# Mutational analysis of a minibinder against a DUF4468 domain protein

The target was a DUF4468 domain-containing protein from a Crocinitomicaceae bacterium. The site comprised one face of a helix near its C-terminus, together with adjacent strands and loops. No binding was measured, and all structures and effects described here came from a structure prediction model.

Target sequence: MIFIFFQGVLFFAQENTNVKVIIKLRPIENFRGKLKNCTSSVFENNVLVSKKIIQGHKFKFKLDSKSIYKIVFEKKPYVSKHIIVNCAGIPPREKSKFKLKADISLFRYKKEYDTSFLAKEPISVGYYNEIKEEMIWDFEYNRSMVEKIIHTMTKK

Starting binder, a helical design of 65 residues: MAKELVILLLEFYDEDPEYLIEFVKIIFKRLKDKEEAKEVFEEIKEYFDDDEQKELEKVYEEFLQ

Co-folded model of the target and the binder:
Amino acid sequence: MIFIFFQGVLFFAQENTNVKVIIKLRPIENFRGKLKNCTSSVFENNVLVSKKIIQGHKFKFKLDSKSIYKIVFEKKPYVSKHIIVNCAGIPPREKSKFKLKADISLFRYKKEYDTSFLAKEPISVGYYNEIKEEMIWDFEYNRSMVEKIIHTMTKK
Amino acid sequence: MAKELVILLLEFYDEDPEYLIEFVKIIFKRLKDKEEAKEVFEEIKEYFDDDEQKELEKVYEEFLQ
Repeated sequence: MIFIFFQGVLFFAQENTNVKVIIKLRPIENFRGKLKNCTSSVFENNVLVSKKIIQGHKFKFKLDSKSIYKIVFEKKPYVSKHIIVNCAGIPPREKSKFKLKADISLFRYKKEYDTSFLAKEPISVGYYNEIKEEMIWDFEYNRSMVEKIIHTMTKK
Repeated sequence: MAKELVILLLEFYDEDPEYLIEFVKIIFKRLKDKEEAKEVFEEIKEYFDDDEQKELEKVYEEFLQ
């Protein structure tokens, strides 16, 4: 009885995180533009857990498990992009609220640009930084992806 | 592609001014065309608060000399 009660009480409350991810989508050719009617797909540890079409341009995600999340943004004819948000490193019993924000710029598919790597590689990775005690973006990784994208776009 | 480079580098700006400023400096060093640099500067400064805009203006002025 005690073992069953303990399991029942801790079912969905254990390993909760409080990570908010706020994403705005825009077309790259219009810096002040808004990209509407995009689809987001959220994977938790590689399992699809949410898929939404938003009429606006702003997505809000609440990530409440110590899991590795993948969030994919899609709208034809734009090249899809995705991010990883790694919540697994957040300390046990952490009660802090964390926030990550990004303004993701999608660009249109063009056959002269080989952007197929964007289907496999995230454009950035969010993670828990123990020194800062915050969720942050991996800037070095993101910079390398930006250079890769720009290199693709500048090849003849 | 200078504008696209800056726009993409700003996607994940998280209000860390030292981090952002260092990447803006990289962009300005690559933009040897002063008219292109002015165009990029005017498009991105609205992303920064007043203190960050002042810092960005200092970097831009160093580029112009």

Each variant carried mutations in the binder and was compared with the incumbent, the best design up to that point.

## 1. Ile7Gln and Leu8Met

Ile7Gln with Leu8Met was predicted to be severely damaging. In the binder's first helix, Ile7 had rested on target Phe31, and Leu8 on target Ile28, Val146, Ile149 and Ile150. The variant could not be placed reliably; a polar amide and a longer side chain may have suited these hydrophobic surfaces poorly.

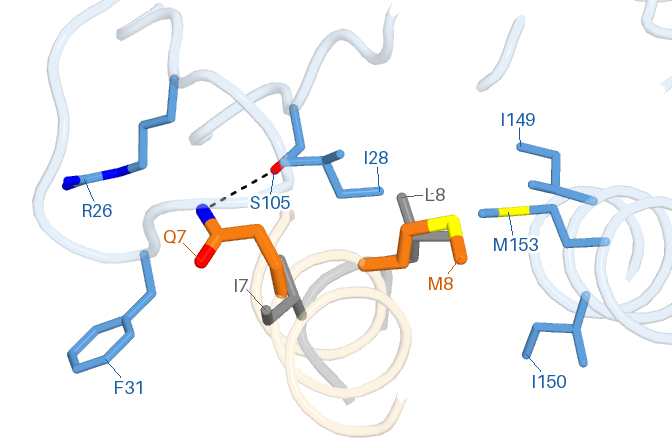
Ile7Gln and Leu8Met near target Phe31, Ile149 and Ile150, with old side chains gray, new ones orange and target residues blue. The close-ups each come from a single predicted structure, whose polar contacts are dashed; the discussion ignores those that don't recur across predictions.

## 2. Leu9Tyr and Phe12Thr

Combining Leu9Tyr and Phe12Thr was predicted to impair binding greatly, and no dependable complex emerged. Leu9 had touched target Val146, while Phe12 had filled a largely hydrophobic pocket including target Ile104, Ile123 and Trp137. Threonine probably left that space underfilled, although the tyrosine may have contributed.

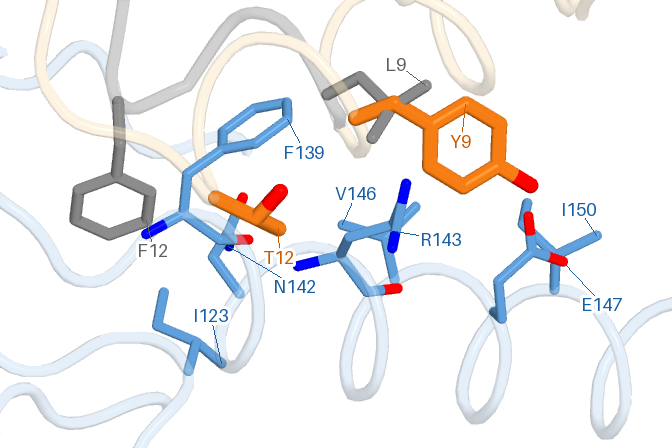
Leu9Tyr and Phe12Thr, overlaid on the incumbent's pose, near target Ile123, Phe139 and Val146.

## 3. Glu4His and Ile7Val

The Glu4His, Ile7Val variant was expected to be a weaker binder. His4 kept target Ile28 and added Glu29, while Val7 kept target Phe31 and added Ile28 and Ser105. Elsewhere, binder Met1 and Leu8 lost target Thr154 and Ile150, respectively. With gains alongside losses, the contacts gave no clear explanation.

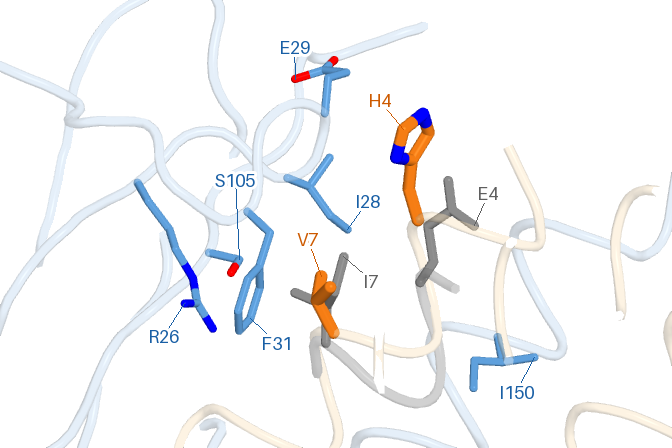
Glu4His and Ile7Val near target Ile28, Glu29 and Phe31.

## 4. Lys3Gln, Leu8Thr and Glu15Met

Together, Lys3Gln, Leu8Thr and Glu15Met were predicted to boost binding substantially, and this variant became the incumbent. Gln3 hydrogen-bonded to the backbone of target Glu29, where lysine had made no lasting contact. The smaller Thr8 retained only target Ile150. Met15 exchanged a salt bridge with target Lys101 for packing against Ala102, Ser124 and Trp137, a surface plausibly suited to a flexible nonpolar chain.

The binder also shifted, bringing its Glu4 to target Lys110, Tyr113 and Met153. No individual mutation could be credited.

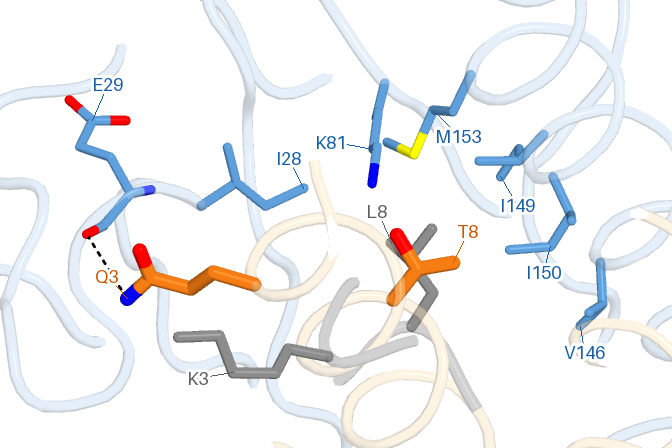
Lys3Gln and Leu8Thr near target Glu29, Ile149 and Ile150.

## 5. Glu22Ser and Arg30Lys

Glu22Ser plus Arg30Lys was predicted to diminish binding sharply. In the binder's second helix, Glu22 had lain against target Phe139, and Arg30 along target Ile150, His151 and Thr154. Both replacements were shorter and might have covered less surface, but the resulting pose was too uncertain to tell.

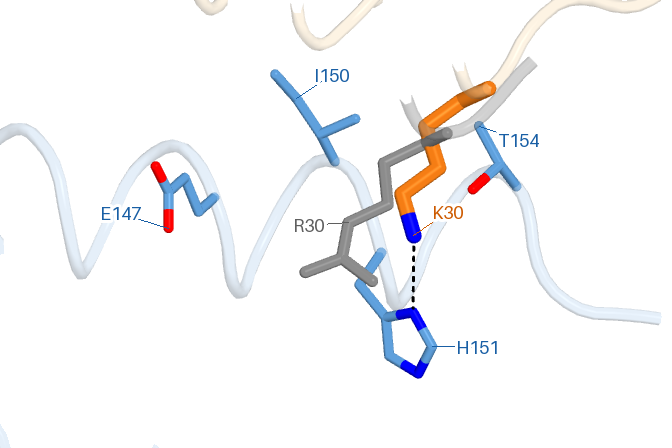
Arg30Lys near target Ile150, His151 and Thr154.

## 6. Glu4Asp and Asp14His

The pair Glu4Asp and Asp14His was predicted to be advantageous and was carried forward. Asp4 preserved the salt bridge to target Lys110, the hydrogen bond to Tyr113 and the contact with Met153, and now also leaned on Tyr113. Binder Asp14 had bonded to the backbone of target Asp103, placing like charges close together. Histidine still hydrogen-bonded to that residue, presumably without the repulsion.

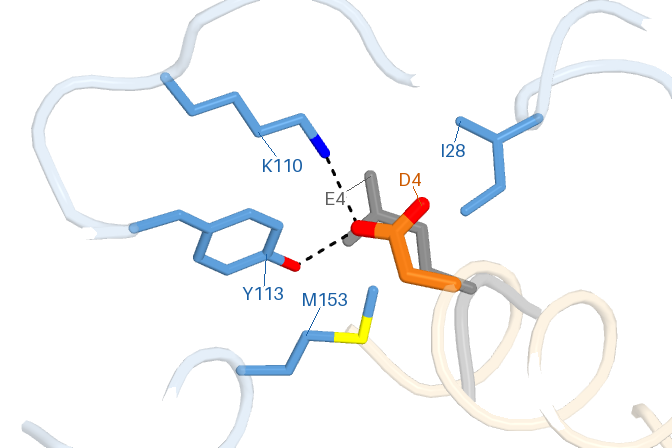
Glu4Asp near target Lys110, Tyr113 and Met153.

## 7. Met15Leu, Phe23Ser and Ile26Gln

A far weaker binder was expected from Met15Leu, Phe23Ser and Ile26Gln, which yielded no credible pose. Phe23 had covered target Phe139 and Val146, and Ile26 target Val146, Glu147 and Ile150. Polar replacements probably eroded this hydrophobic face, and branched leucine may have fitted less well than methionine beside target Trp137.

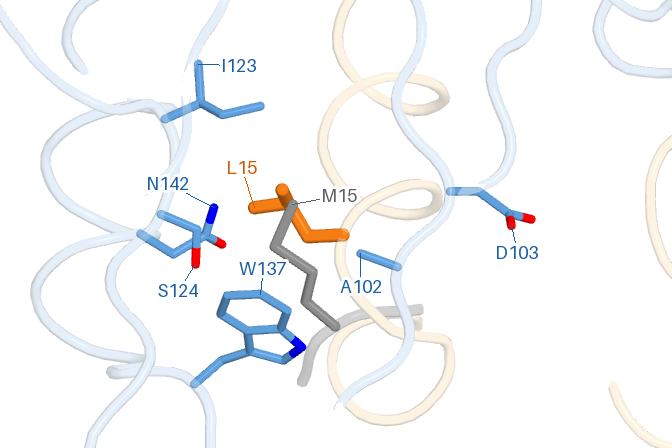
Met15Leu near target Ala102, Ser124 and Trp137.

## 8. Asp16Gly, Lys29Ala and Arg30Phe

Asp16Gly, Lys29Ala and Arg30Phe were jointly predicted to be highly damaging, leaving the binder's position unresolved. Asp16, in a binder loop, had hydrogen-bonded to target Asn142, and Arg30 to target His151; neither new residue had a side chain capable of this. Lys29 had only grazed target Glu147 and seemed a less likely cause.

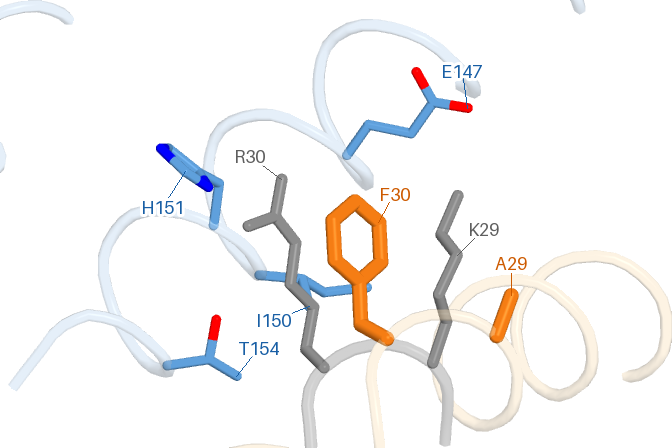
Lys29Ala and Arg30Phe near target Glu147, His151 and Thr154.

## 9. Phe12Glu, Glu18Asp and Arg30Tyr

With Phe12Glu, Glu18Asp and Arg30Tyr, predicted binding was drastically impaired. Phe12 had nestled among target Ile123, Asn142, Met145, Val146 and Ile149, where burying a carboxylate would probably be costly. Glu18's salt bridge to target Lys132 and Arg30's bond to target His151 were also at risk, but no trustworthy structure was obtained.

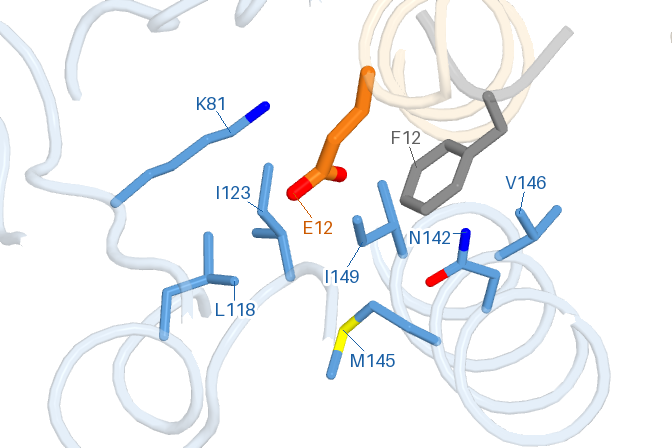
Phe12Glu, overlaid on the incumbent's pose, near target Ile123, Met145 and Ile149.

## 10. Gln3Asn, Leu10Ala and Phe23Ala

The variant bearing Gln3Asn, Leu10Ala and Phe23Ala was expected to be a much weaker binder and did not dock convincingly. Gln3 had merely brushed target Glu29. The alanines probably mattered more, removing the bulk with which Leu10 had met target Phe31, and Phe23 target Phe139 and Val146.

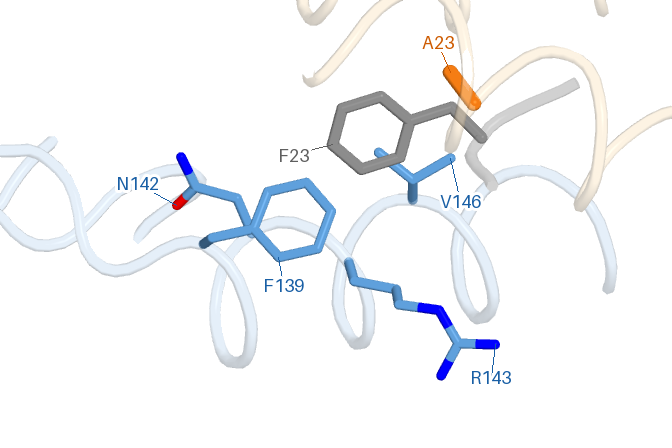
Phe23Ala near target Phe139 and Val146.

## 11. Ile7Gly, Glu22Val and Phe23Tyr

Ile7Gly, Glu22Val and Phe23Tyr were predicted to improve binding, giving a new incumbent. Gly7 only skimmed target Ile28 and Phe31, against which isoleucine had packed. Val22 turned a marginal contact with target Phe139 into firm packing and added Arg143. Tyr23 kept target Phe139 and Val146 and reached Asn142.

Binder Glu46 and Tyr47 also gained target Arg32, while binder Glu18 lost its salt bridge. Better coverage around target Phe139 was a plausible, though unisolated, source of the gain.

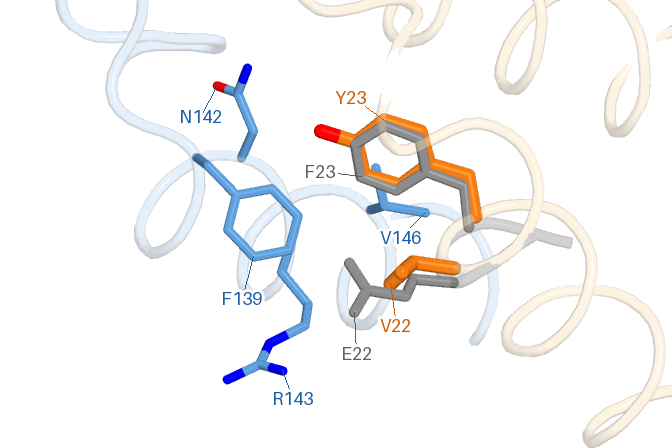
Glu22Val and Phe23Tyr near target Phe139, Asn142 and Arg143.

## 12. Met1Ser and Lys58Ala

Met1Ser with Lys58Ala was predicted to be tolerated, without displacing the incumbent. Neither original residue had engaged the target consistently. Ser1 came only lightly against target Tyr113, and Ala58, in the binder's fourth helix, remained outside the interface.

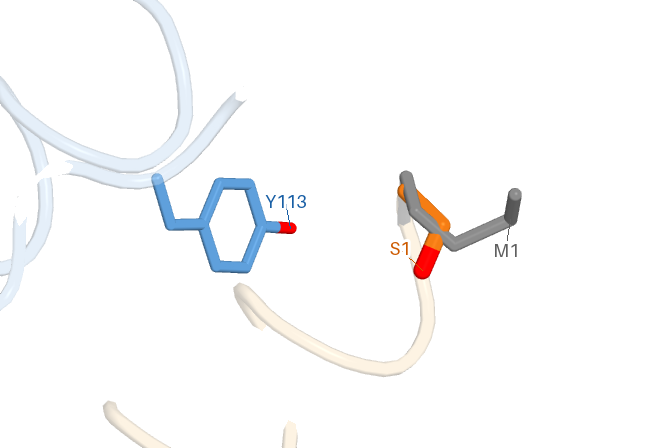
Met1Ser near target Tyr113.

## 13. Met1Ser, Arg30Lys and Asp49Asn

Predicted binding was essentially unchanged by Met1Ser, Arg30Lys and Asp49Asn, so the incumbent stood. Lys30 kept the packing against target Ile150 and Thr154 and the hydrogen bond to His151, though not that to Thr154. Ser1 and Asn49 made little or no contact. This pointed toward Glu22Ser as the liability in variant 5, although the backgrounds differed.

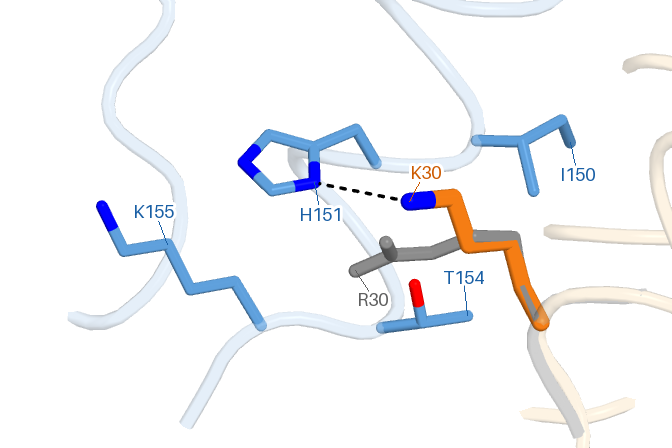
Arg30Lys near target Ile150, His151 and Thr154.

## 14. Asp4Asn, Leu5Asp and Ile26Val

Introducing Asp4Asn, Leu5Asp and Ile26Val was predicted to diminish binding severely, and no reliable arrangement was found. Asn4 lacked the charge that had paired with target Lys110. Asp5 put a charge where leucine had lain on target Ile150, Met153 and Thr154, and Val26 offered target Val146 and Ile150 less bulk. Any of these could have contributed.

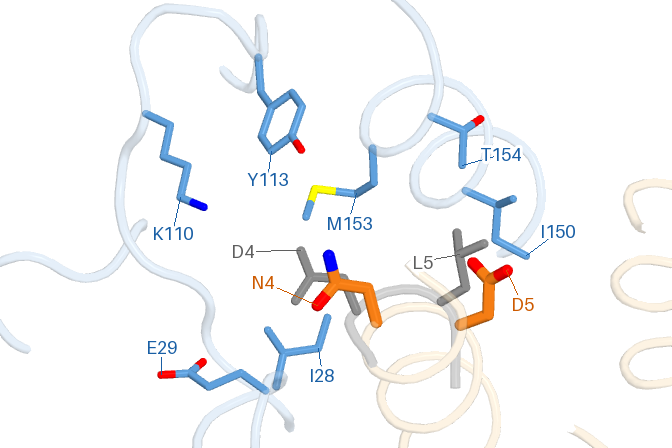
Asp4Asn and Leu5Asp near target Lys110, Ile150 and Met153.

## 15. Glu11Met, Met15Ser and Ile26Met

Glu11Met, Met15Ser and Ile26Met were predicted to be very damaging. Glu11 had formed a salt bridge with target Lys81 and a hydrogen bond to the Ser105 backbone, interactions methionine could not reproduce. Ser15 was probably too short to cover target Trp137. Without a well-defined pose, the role of Met26 remained unclear.

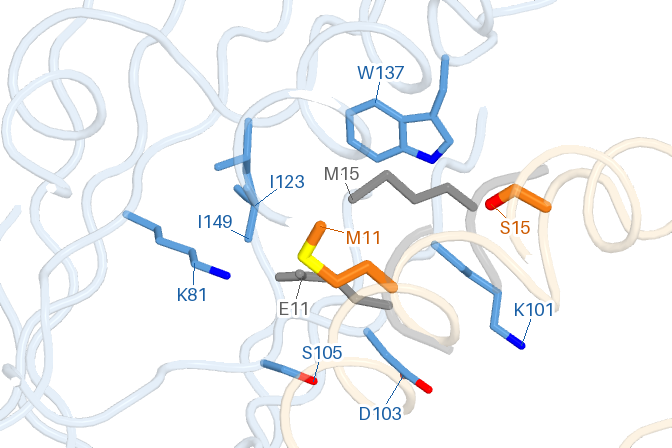
Glu11Met and Met15Ser near target Lys81, Ser105 and Trp137.

## 16. Gly7Tyr, Glu11Met and Asp16Arg

The combination of Gly7Tyr, Glu11Met and Asp16Arg was predicted to impair binding markedly. Tyr7 settled against target Ile28 and Glu29, bonding to the latter's backbone, and Arg16 traded target Asn142 for Trp137. However, Met11 lost both polar links to target Lys81 and Ser105, and binder Phe12 lost target Ile123. The new contacts apparently did not compensate.

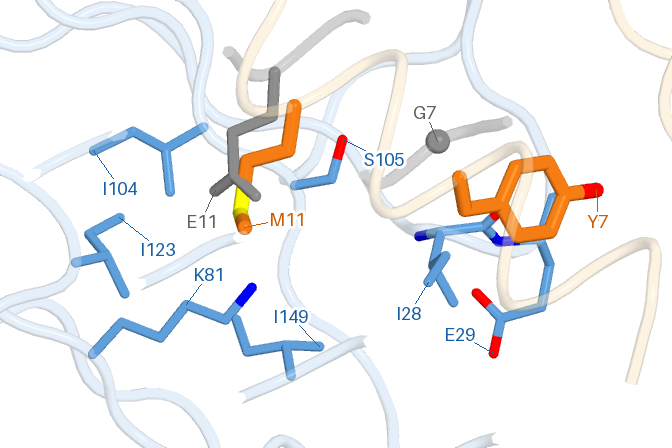
Gly7Tyr and Glu11Met near target Ile28, Glu29 and Lys81.

## 17. Met1Phe, Glu11Val and Met15Arg

Met1Phe, Glu11Val and Met15Arg gave what was expected to be a far weaker binder, with no convincing bound position. Met1 had made no persistent contact. Likelier causes were valine's inability to pair with target Lys81 and the charge introduced where Met15 had met target Ala102 and Trp137.

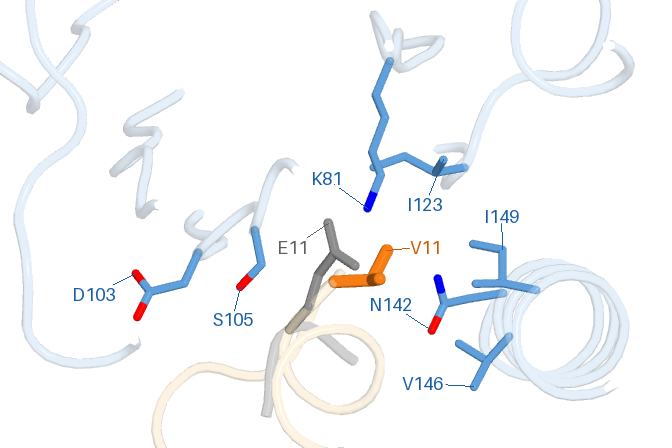
Glu11Val near target Lys81 and Ser105.

## Best design and interface preferences

Variant 11 was the best overall, with a confidently modelled interface and much stronger predicted binding than the starting design. It carried Lys3Gln, Glu4Asp, Ile7Gly, Leu8Thr, Asp14His, Glu15Met, Glu22Val and Phe23Tyr.

Final sequence: MAQDLVGTLLEFYHMDPEYLIVYVKIIFKRLKDKEEAKEVFEEIKEYFDDDEQKELEKVYEEFLQ

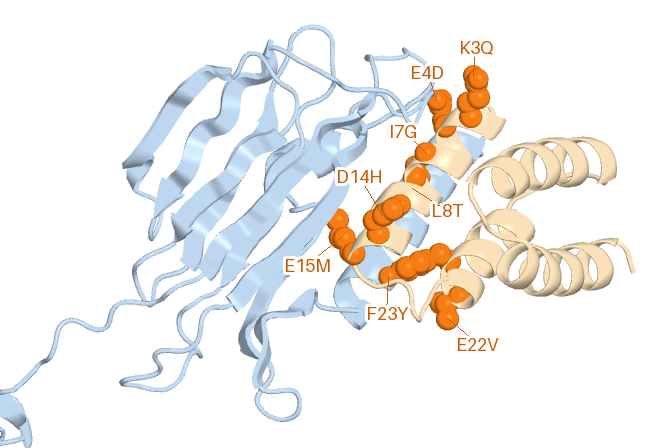
The final complex, with the target pale blue, the binder pale orange and side chains differing from the start as orange spheres.

Because mutations came in groups, preferences at single positions remained inferences. The predictions favored a hydrophobic face along the target helix: binder Phe12 between target Ile123 and Ile149, Leu5 and Ile26 against target Ile150, and Val22 with an aromatic residue at 23 over target Phe139. Binder Met15 suited target Trp137, and Leu10 target Phe31. Small residues sufficed at binder positions 7 and 8.

Around this core, the predictions favored acids at binder positions 4 and 11, facing target Lys110 and Lys81, Asp16 beside target Asn142, and arginine or lysine at 30 bonding to target His151. They disfavored removing those polar partners, putting small polar or charged residues at binder positions 5, 12, 15 and 23, and placing an acid at 14 next to target Asp103.